Fitting a helical minibinder to a Ktedonobacterales immunity protein

How do you cover an oily surface that has charges scattered along it? That is the chemical problem posed by this site on an Immunity protein 40 domain-containing protein from Ktedonobacterales. Its helices expose leucine, isoleucine and aromatic side chains among lysines and aspartates, so a binder has to shield the former from water while accommodating the latter. Every structure here is computed, and every change in binding is a prediction that has not been measured.

The target, possibly one domain of the full protein: MKFESLLERYHFDKYVLDVCIATIEQGGVTSKLDTHQFLSPIDAWAIPKYPDKTVILPPNADLKQALISFITCNEAYLLYSDCWLGTWIEPETHNCYLDIISLCFCLDEAVQRARALSLSAQRKIVALYDFKRGEAIYL

The starting binder, 71 residues long: DARREWLEDQMQKVYDEHKDFIDDILKRLQKIKSGGKYSDPDEIKELKELRDKRYAEVEAMFERLKAELKQ

In silico complex, binder last:
């Protein structure tokens, strides 16, 4: 149906634009693909749950196109109840990370889980994101 | 019928104009990002205000057209 297809496309385009603006303005954002809702600052830490799926973009890359491709390629993972779409611009390099992340509510557990995931993945997790402080914690 | 087709055509036009707006905002945003450490935070604030105003206008038009379609 043309009406509902247009409405779905509108809402997706709106979500992508909002993620792009927030990523550049705030240095990153965490959001839920199925509801398009942004995660407010909470006392939690972000862990890249599937580090081998992480995409790292140079500063001059087309963020919109990369974000759409990342969502399309990882839709099934991003729709898991414990998975979120994460964007982050690393301050020193200005590289933009696109991640499938999960939340942990205890720093010690977040560190342990990140290290365990690094043992089973090709790519080591080098940082956690602290939502309350709005900054990365390097491991 | 002709009324339904006309309403769906109006929705398509609203969507197409919104796509053009999004593309323009993203081009402006990329230029701000390319400005480096001297980026003007007031420019991003202006883009967000334009975005919010446009979203409200488009969503009001969609809601009106959606309601007319169900009559």
């Amino acid at each position: 149906m043309k009406f509902e297809s247009l409405l779905e496309r509108y809402h997706f385009d709106k979500y992508v634009l909002d993620v792009c603006i927030a990523t550049i303005e705030q240095g990153g954002v965490t959001s839920k693909l199925d509801t398009h809702q942004f995660l407010s600052p909470i006392d939690a830490w972000a862990i890249p749950k599937y580090p081998d799926k992480t995409v790292i973009l140079p500063p001059n890359a087309d963020l919109k196109q990369a974000l759409i491709s990342f969502i399309t390629c990882n839709e099934a993972y991003l729709l898991y109840s414990d998975c979120w779409l994460g964007t982050w611009i690393e301050p020193e390099t200005h590289n933009c990370y696109l991640d499938i992340i999960s939340l942990c509510f205890c720093l010690d557990e977040a560190v342990q889980r990140a290290r365990a995931l690094s043992l089973s993945a090709q790519r080591k997790i080098v940082a956690l994101y602290d939502f309350k402080r709005g900054e990365a914690i390097y491991l | 019928d002709a009324r339904r087709e006309w309403l769906e055509d109006q929705m398509q036009k609203v969507y197409d104009e919104h796509k053009d707006f999004i593309d323009d905002i993203l081009k402006r945003l990329q230029k701000i990002k390319s400005g480096g450490k001297y980026s003007d935070p007031d420019e991003i604030k202006e883009l967000k205000e334009l975005r919010d105003k446009r979203y409200a206008e488009v969503e009001a038009m969609f809601e009106r057209l959606k309601a007319e379609l169900k009559q």

The binder meets the target with two helices. Each round edits the template, meaning the best design so far, and is compared with it. Edits always refer to binder residues.

Suppose someone swaps in p.Gln12Tyr. Would that be a predicted upgrade for binding? No, more of a wash. On the binder's first helix, Gln12 rests against target Leu6. Tyrosine keeps that contact and reaches target Met1, while binder Lys33 loses a hydrogen bond to the backbone of target Pro59. Extra reach toward the end of the target chain seems to buy little, and the template stays.

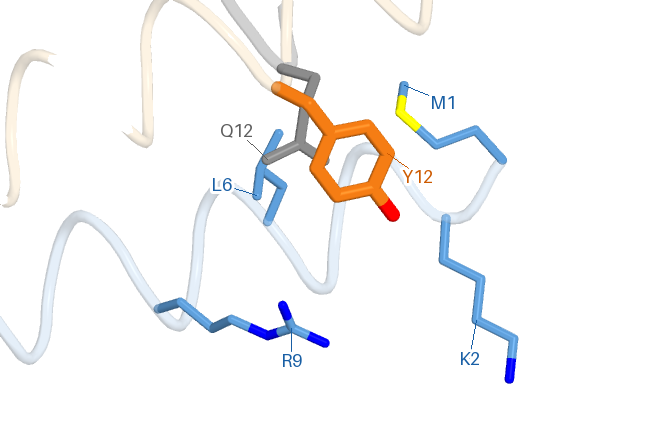
The p.Gln12Tyr edit near target Met1, Lys2, Leu6 and Arg9, with the old side chain gray, the new one orange and target residues blue. Only one of the repeated predictions is pictured each time, with dashes for its possible hydrogen bonds; a bond that most other predictions lack is treated as absent in the text.

Is p.Ile22Leu/p.Asp23Tyr/p.Ile25Val/p.Leu29Tyr a good idea or a bad idea for binding? A bad idea; predicted binding drops sharply. All four sit on the first helix. Leu22 keeps the old contacts, but Tyr23 gives up a salt bridge to target Lys64, and the shorter Val25 leaves target Leu17 and only grazes Ile21. Where Leu29 lies against target Cys20, Ile21 and Ile24, tyrosine meets Ile21 alone. Poorer coverage of this oily patch is a plausible cause, though no single edit can be blamed.

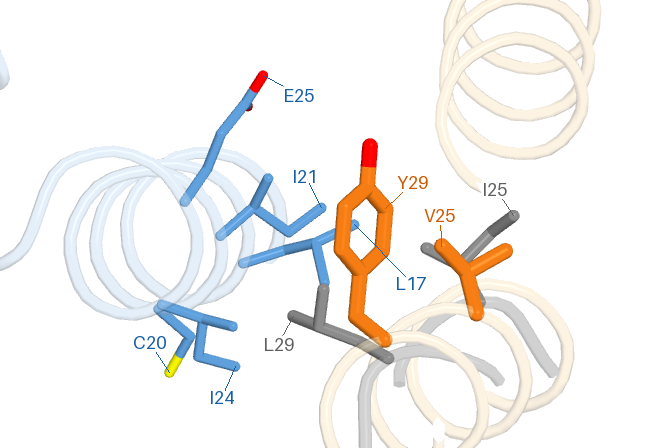
The p.Leu29Tyr and p.Ile25Val edits beside target Leu17, Cys20, Ile21, Ile24 and Glu25.

With p.Glu59Asp, does the binder become less sticky toward the target? No, it is predicted to be about equally sticky. Glu59, on the second helix, touches and hydrogen-bonds to target Tyr10 and forms a salt bridge with target Lys14. Aspartate does all of this and adds a backbone hydrogen bond with Tyr10. The shorter acid apparently serves as well, and the template keeps glutamate.

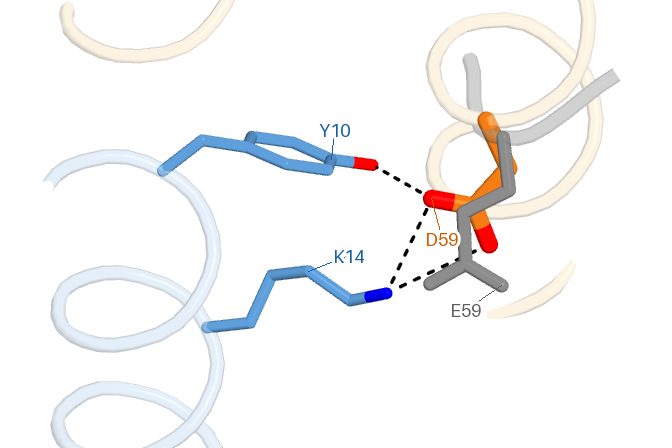
The p.Glu59Asp edit with target Tyr10 and Lys14.

Is p.Tyr55Trp better, worse or the same as the template? Worse, by prediction. On the second helix, Tyr55 lies against target Lys14 and Asp18, hydrogen-bonding to the former's backbone and to the latter. Tryptophan leaves Asp18 and settles against target Tyr10, His11 and Lys14, with a backbone hydrogen bond to Tyr10. Binder Glu59 meanwhile loses both its hydrogen bond and its salt bridge, which suggests that the larger ring crowds a useful neighbor.

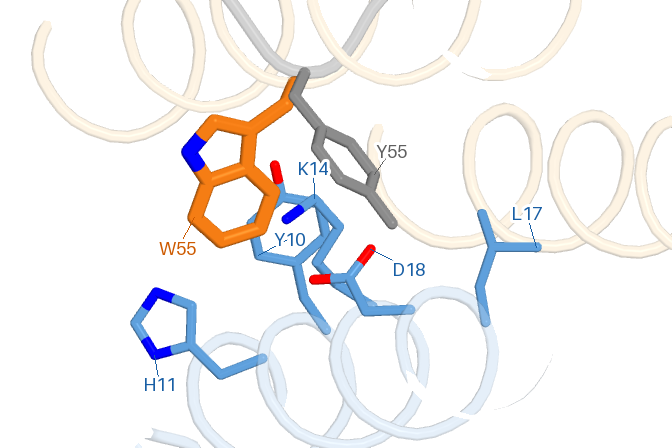
The p.Tyr55Trp edit among target Tyr10, His11, Lys14, Leu17 and Asp18.

How does p.Leu26Phe change affinity for the target? It probably raises it, according to the prediction. Leu26, on the first helix, touches target Leu17, Cys20 and Lys64. Phenylalanine keeps all three and adds Val16, while binder Met11 gains contact with target Leu6 and Leu7. The ring may fit this largely nonpolar patch more snugly than leucine, or help seat the helix as a whole. This design becomes the template.

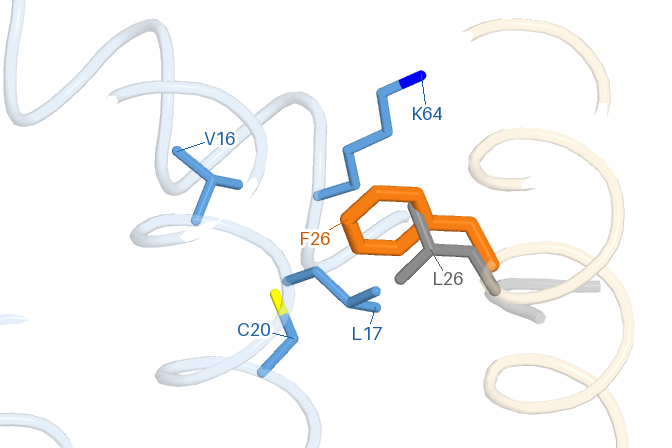
The p.Leu26Phe edit against target Val16, Leu17, Cys20 and Lys64.

Does p.Tyr15Lys/p.Leu29Ile/p.Tyr55Glu/p.Phe62Trp reduce how well the binder holds on? Yes, the predicted hold is greatly reduced. Tyr15, on the first helix, covers target Leu6, Arg9 and Tyr10 and hydrogen-bonds to Asp13. Lysine loses all that and puts a positive charge near Arg9. Glu55 pairs with target Lys14 but sits close to the similarly charged Asp18. Ile29 preserves its contacts and Trp62 broadens them, so the two charge clashes and the missing Tyr15 ring are the likelier suspects. The template stays.

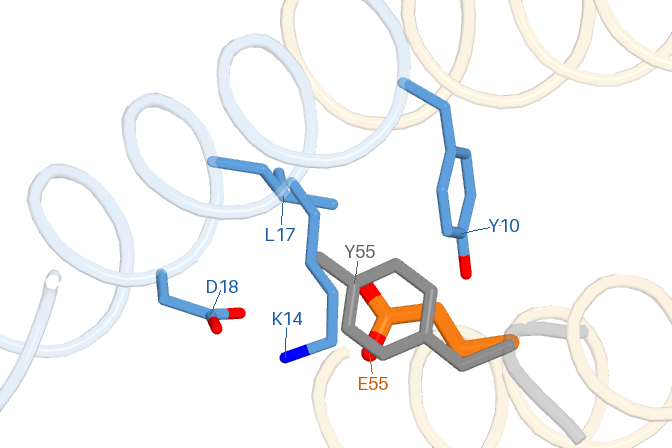
The p.Tyr55Glu edit near target Tyr10, Lys14, Leu17 and Asp18.

Would p.Phe26Ile be an upgrade? No, the prediction is a wash. Isoleucine keeps target Leu17, Cys20 and Lys64 but lets go of Val16. Nearby, binder Ile22 gains contact with target Asp13 and Lys64, while binder Lys19 loses its salt bridge to Asp13. Neither an aromatic ring nor the Val16 contact appears essential, and the contacts do not explain why isoleucine matches phenylalanine when leucine falls short. Phe26 remains.

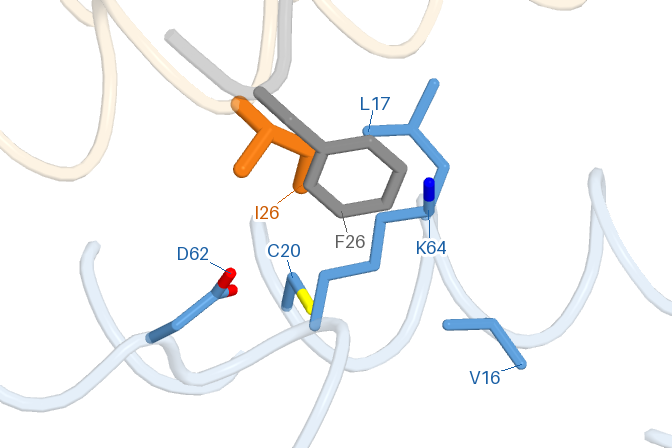
The p.Phe26Ile edit with target Val16, Leu17, Cys20, Asp62 and Lys64.

What about p.Tyr15Arg: good idea or bad? Bad; modelled binding falls steeply. Arginine forms a salt bridge with target Asp13 and still touches Arg9, but abandons Leu6 and Tyr10. Binder Lys19 loses its own bridge to Asp13, so one ion pair merely replaces another. With this edit made alone, the inference is firmer that position 15 needs a ring's broad packing more than a positive charge.

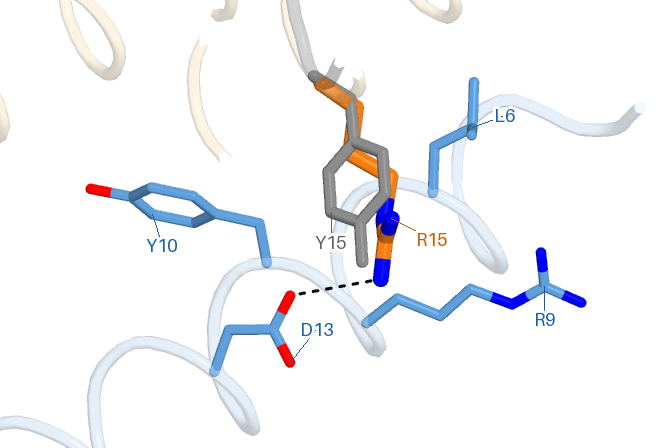
The p.Tyr15Arg edit facing target Leu6, Arg9, Tyr10 and Asp13.

Does p.Lys66Gln make the binder less sticky? No, computed stickiness is about the same. In this template Lys66, late in the second helix, has no consistent partner on the target, and glutamine only brushes target Leu7. Little is there to lose or gain, and lysine stays.

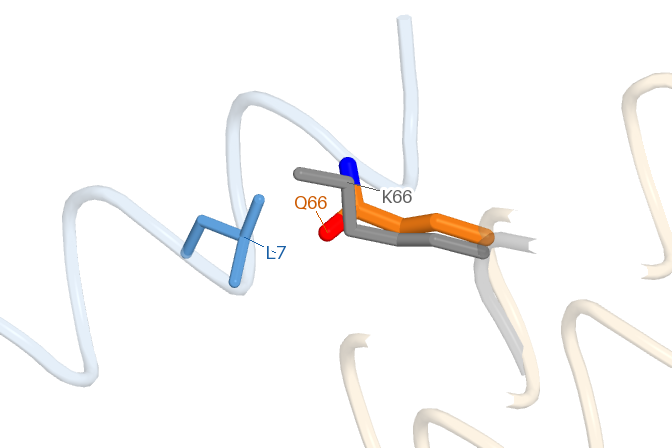
The p.Lys66Gln edit near target Leu7.

Is p.Glu59Lys better, worse or the same for binding? It is predicted to be worse. The hydrogen bond to target Tyr10 and the salt bridge to target Lys14 vanish, leaving only a glancing touch on Tyr10. Binder Lys19 also loses its bridge to target Asp13. Since aspartate works here, the likely trouble is that a positive side chain suits the neighborhood of Lys14 poorly and no longer engages Tyr10.

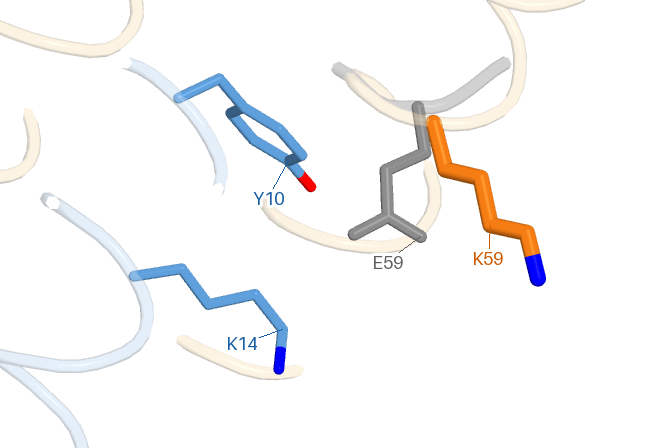
The p.Glu59Lys edit with target Tyr10 and Lys14.

What does p.Phe62Tyr do to affinity? It probably lowers it, going by the model. Phe62, on the second helix, lies against target Leu7 and Tyr10, whereas tyrosine retains only Tyr10. The sole chemical difference is a hydroxyl, which is costly to bury without a partner and may turn the ring away from the oily leucine. Phenylalanine stays.

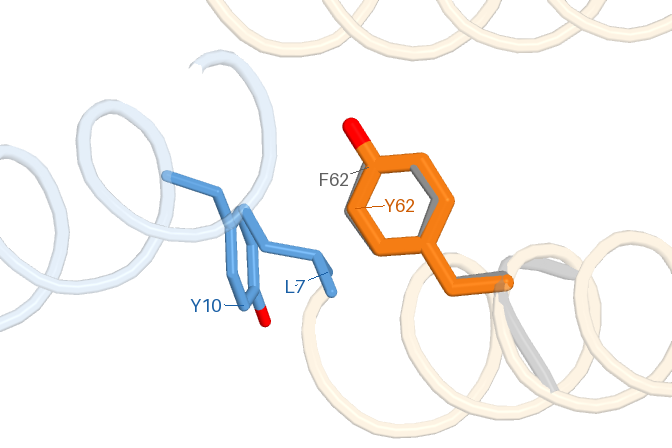
The p.Phe62Tyr edit beside target Leu7 and Tyr10.

Does p.Leu7Tyr/p.Ile25Glu/p.Arg51Gln/p.Glu59Ala loosen the binder's hold? Yes, the modelled hold is far weaker. Binder position 7 only skims target Phe3 either way. Glu25 still meets target Leu17, but now sets a charge against a nonpolar side chain. On the second helix, Gln51 gives up arginine's salt bridge to target Asp18 and its contact with Ile21, and Ala59 cannot bond to target Tyr10 or Lys14. Binder Asp52 picks up Lys14 but comes close to Asp18. These liabilities arrive together and cannot be ranked.

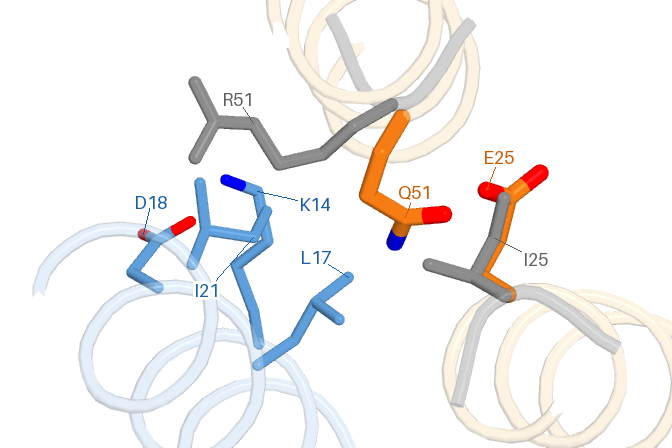
The p.Arg51Gln and p.Ile25Glu edits near target Lys14, Leu17, Asp18 and Ile21.

Suppose the swap is p.Phe21Val/p.Ile25Leu/p.Ile44Leu/p.Tyr55Asn. Is that an upgrade? Yes, a predicted upgrade. Binder position 21 has no lasting target contact before or after. Leu25 keeps target Leu17, and Leu44, on the second helix, keeps target Glu25 while releasing Ile24. Asn55 gives up tyrosine's hydrogen bonds, still touches target Lys14 and bonds to target Tyr10. Elsewhere, binder Leu47 gains target Ile21 and binder Gln12 gains target Lys2, while binder Glu59 loses its salt bridge.

A small amide may suit the space near Tyr10 better than a bulky ring, but no edit is isolated and the contacts give no clear cause. All four pass into the new template.

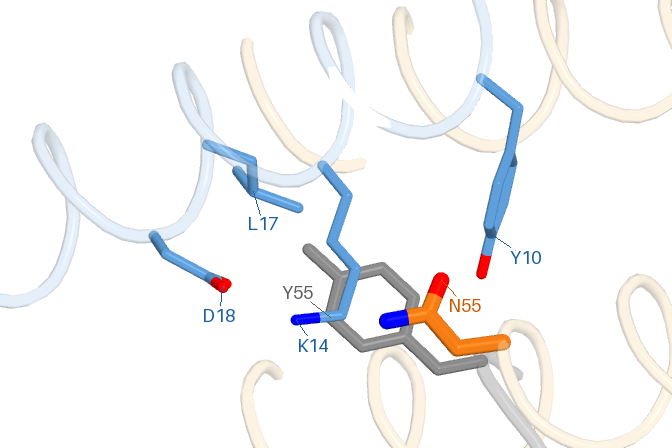
The p.Tyr55Asn edit among target Tyr10, Lys14, Leu17 and Asp18.

Is p.Leu29Phe/p.Leu47Arg/p.Lys48Tyr/p.Phe62Leu a good idea or a bad one? A bad one; predicted binding drops a long way. In the template, binder Leu29, Leu47 and Lys48 surround target Ile21, Lys48 forms a salt bridge with target Glu25, and Phe62 covers target Leu7 and Tyr10. The variant cannot be placed reliably on the target, so its new contacts are unknown. Disturbing both ends of the interface at once may be too much.

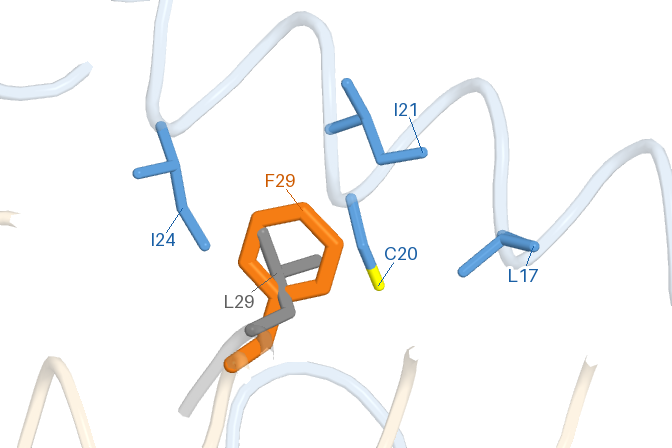
The p.Leu29Phe edit with target Leu17, Cys20, Ile21 and Ile24.

With p.His18Val, is the binder less sticky? Yes, it is computed to be less sticky. Both residues touch target Tyr10 from the first helix. Binder Ile22 gains target Asp13, while binder Glu8 and Gln12 lose target Lys2. Histidine's flat ring may suit the tyrosine better, though the contacts explain the decline only weakly. His18 stays.

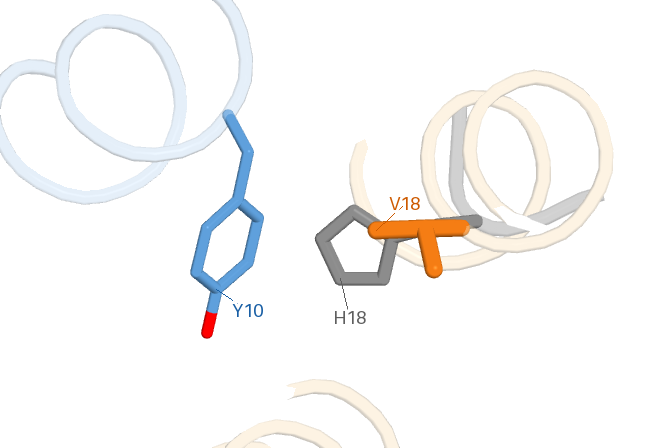
The p.His18Val edit beside target Tyr10.

Is p.Met11Trp/p.Phe26Ser/p.Glu59Trp/p.Leu69Ile better, worse or the same as the template? Much worse, by prediction. Trp11 adds target Leu7 to methionine's Phe3 and Leu6, and Ile69 keeps target Phe3. Trp59 spreads over target Leu7, Tyr10 and His11, but the hydrogen bonds from binder positions 55 and 59 to Tyr10 disappear. Small, polar Ser26 scarcely reaches the patch that phenylalanine fills. Added bulk in one place seemingly fails to repay these losses, though the blame cannot be divided.

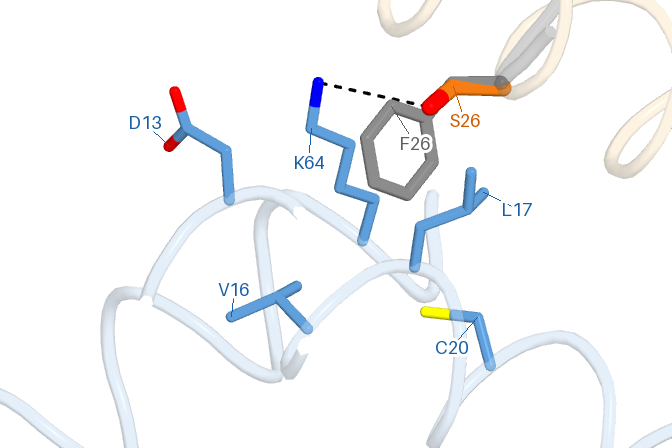
The p.Phe26Ser edit near target Asp13, Val16, Leu17, Cys20 and Lys64.

How does p.Phe26Tyr affect predicted affinity? It probably leaves it unchanged. Tyrosine keeps target Leu17, Cys20 and Lys64, drops Val16 and hydrogen-bonds to the backbone of Leu17. Binder Gln30 loses a hydrogen bond to the backbone of target Ala61. Unlike at binder position 62, the added hydroxyl comes with a new hydrogen bond, which may be why it is tolerated. The template keeps phenylalanine.

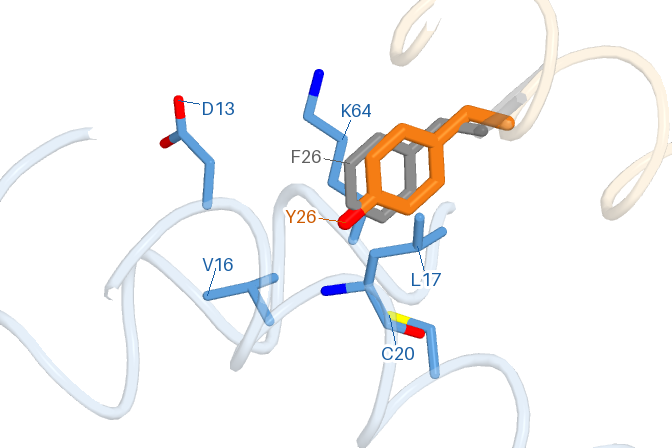
The p.Phe26Tyr edit with target Asp13, Val16, Leu17, Cys20 and Lys64.

Does p.Asp9Gly reduce the binder's hold? No, the predicted hold is essentially unaffected. Asp9, early in the first helix, only grazes target Lys2. Glycine makes no regular contact, and binder Gln12 also slips off Lys2. This edge seems to contribute little, and the template is unchanged.

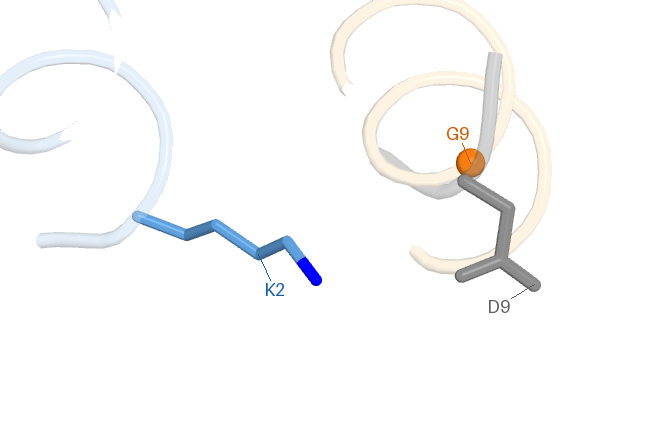
The p.Asp9Gly edit near target Lys2.

The best design overall carries p.Phe21Val/p.Ile25Leu/p.Leu26Phe/p.Ile44Leu/p.Tyr55Asn. It is predicted to bind far better than the starting design, with a confidently modelled interface.

Its sequence: DARREWLEDQMQKVYDEHKDVIDDLFKRLQKIKSGGKYSDPDELKELKELRDKRNAEVEAMFERLKAELKQ

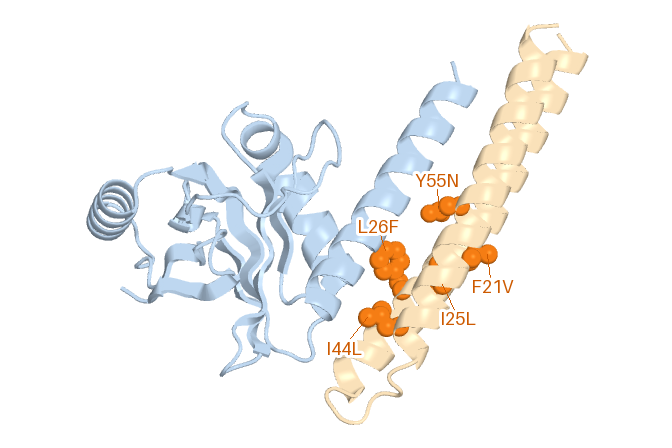
The whole final complex, with the target pale blue, the binder pale orange and side chains that differ from the start as orange spheres.

So what does this target want? Around target Leu6, Leu7 and Tyr10, the predictions favor rings: tyrosine at binder position 15, histidine at 18 and phenylalanine at 62. They also favor an acid of either length at binder 59, hydrogen-bonded to target Tyr10. Over target Leu17 and Cys20, binder position 26 does about equally well with phenylalanine, isoleucine or tyrosine, and less well with leucine.

Other preferences rest on grouped edits and are less certain. These are leucines at binder 25 and 29 over the target's oily patch, asparagine at 55, and Arg51 and Lys48 paired with target Asp18 and Glu25. Binder positions 9, 12 and 66 tolerate the changes tried.

The predictions argue against a positive charge at binder 15 or 59, tryptophan at 55 and a hydroxyl on the ring at 62. More broadly, they favor keeping the nonpolar surface covered and each nearby charge suitably partnered over adding bulk for the sake of extra contacts.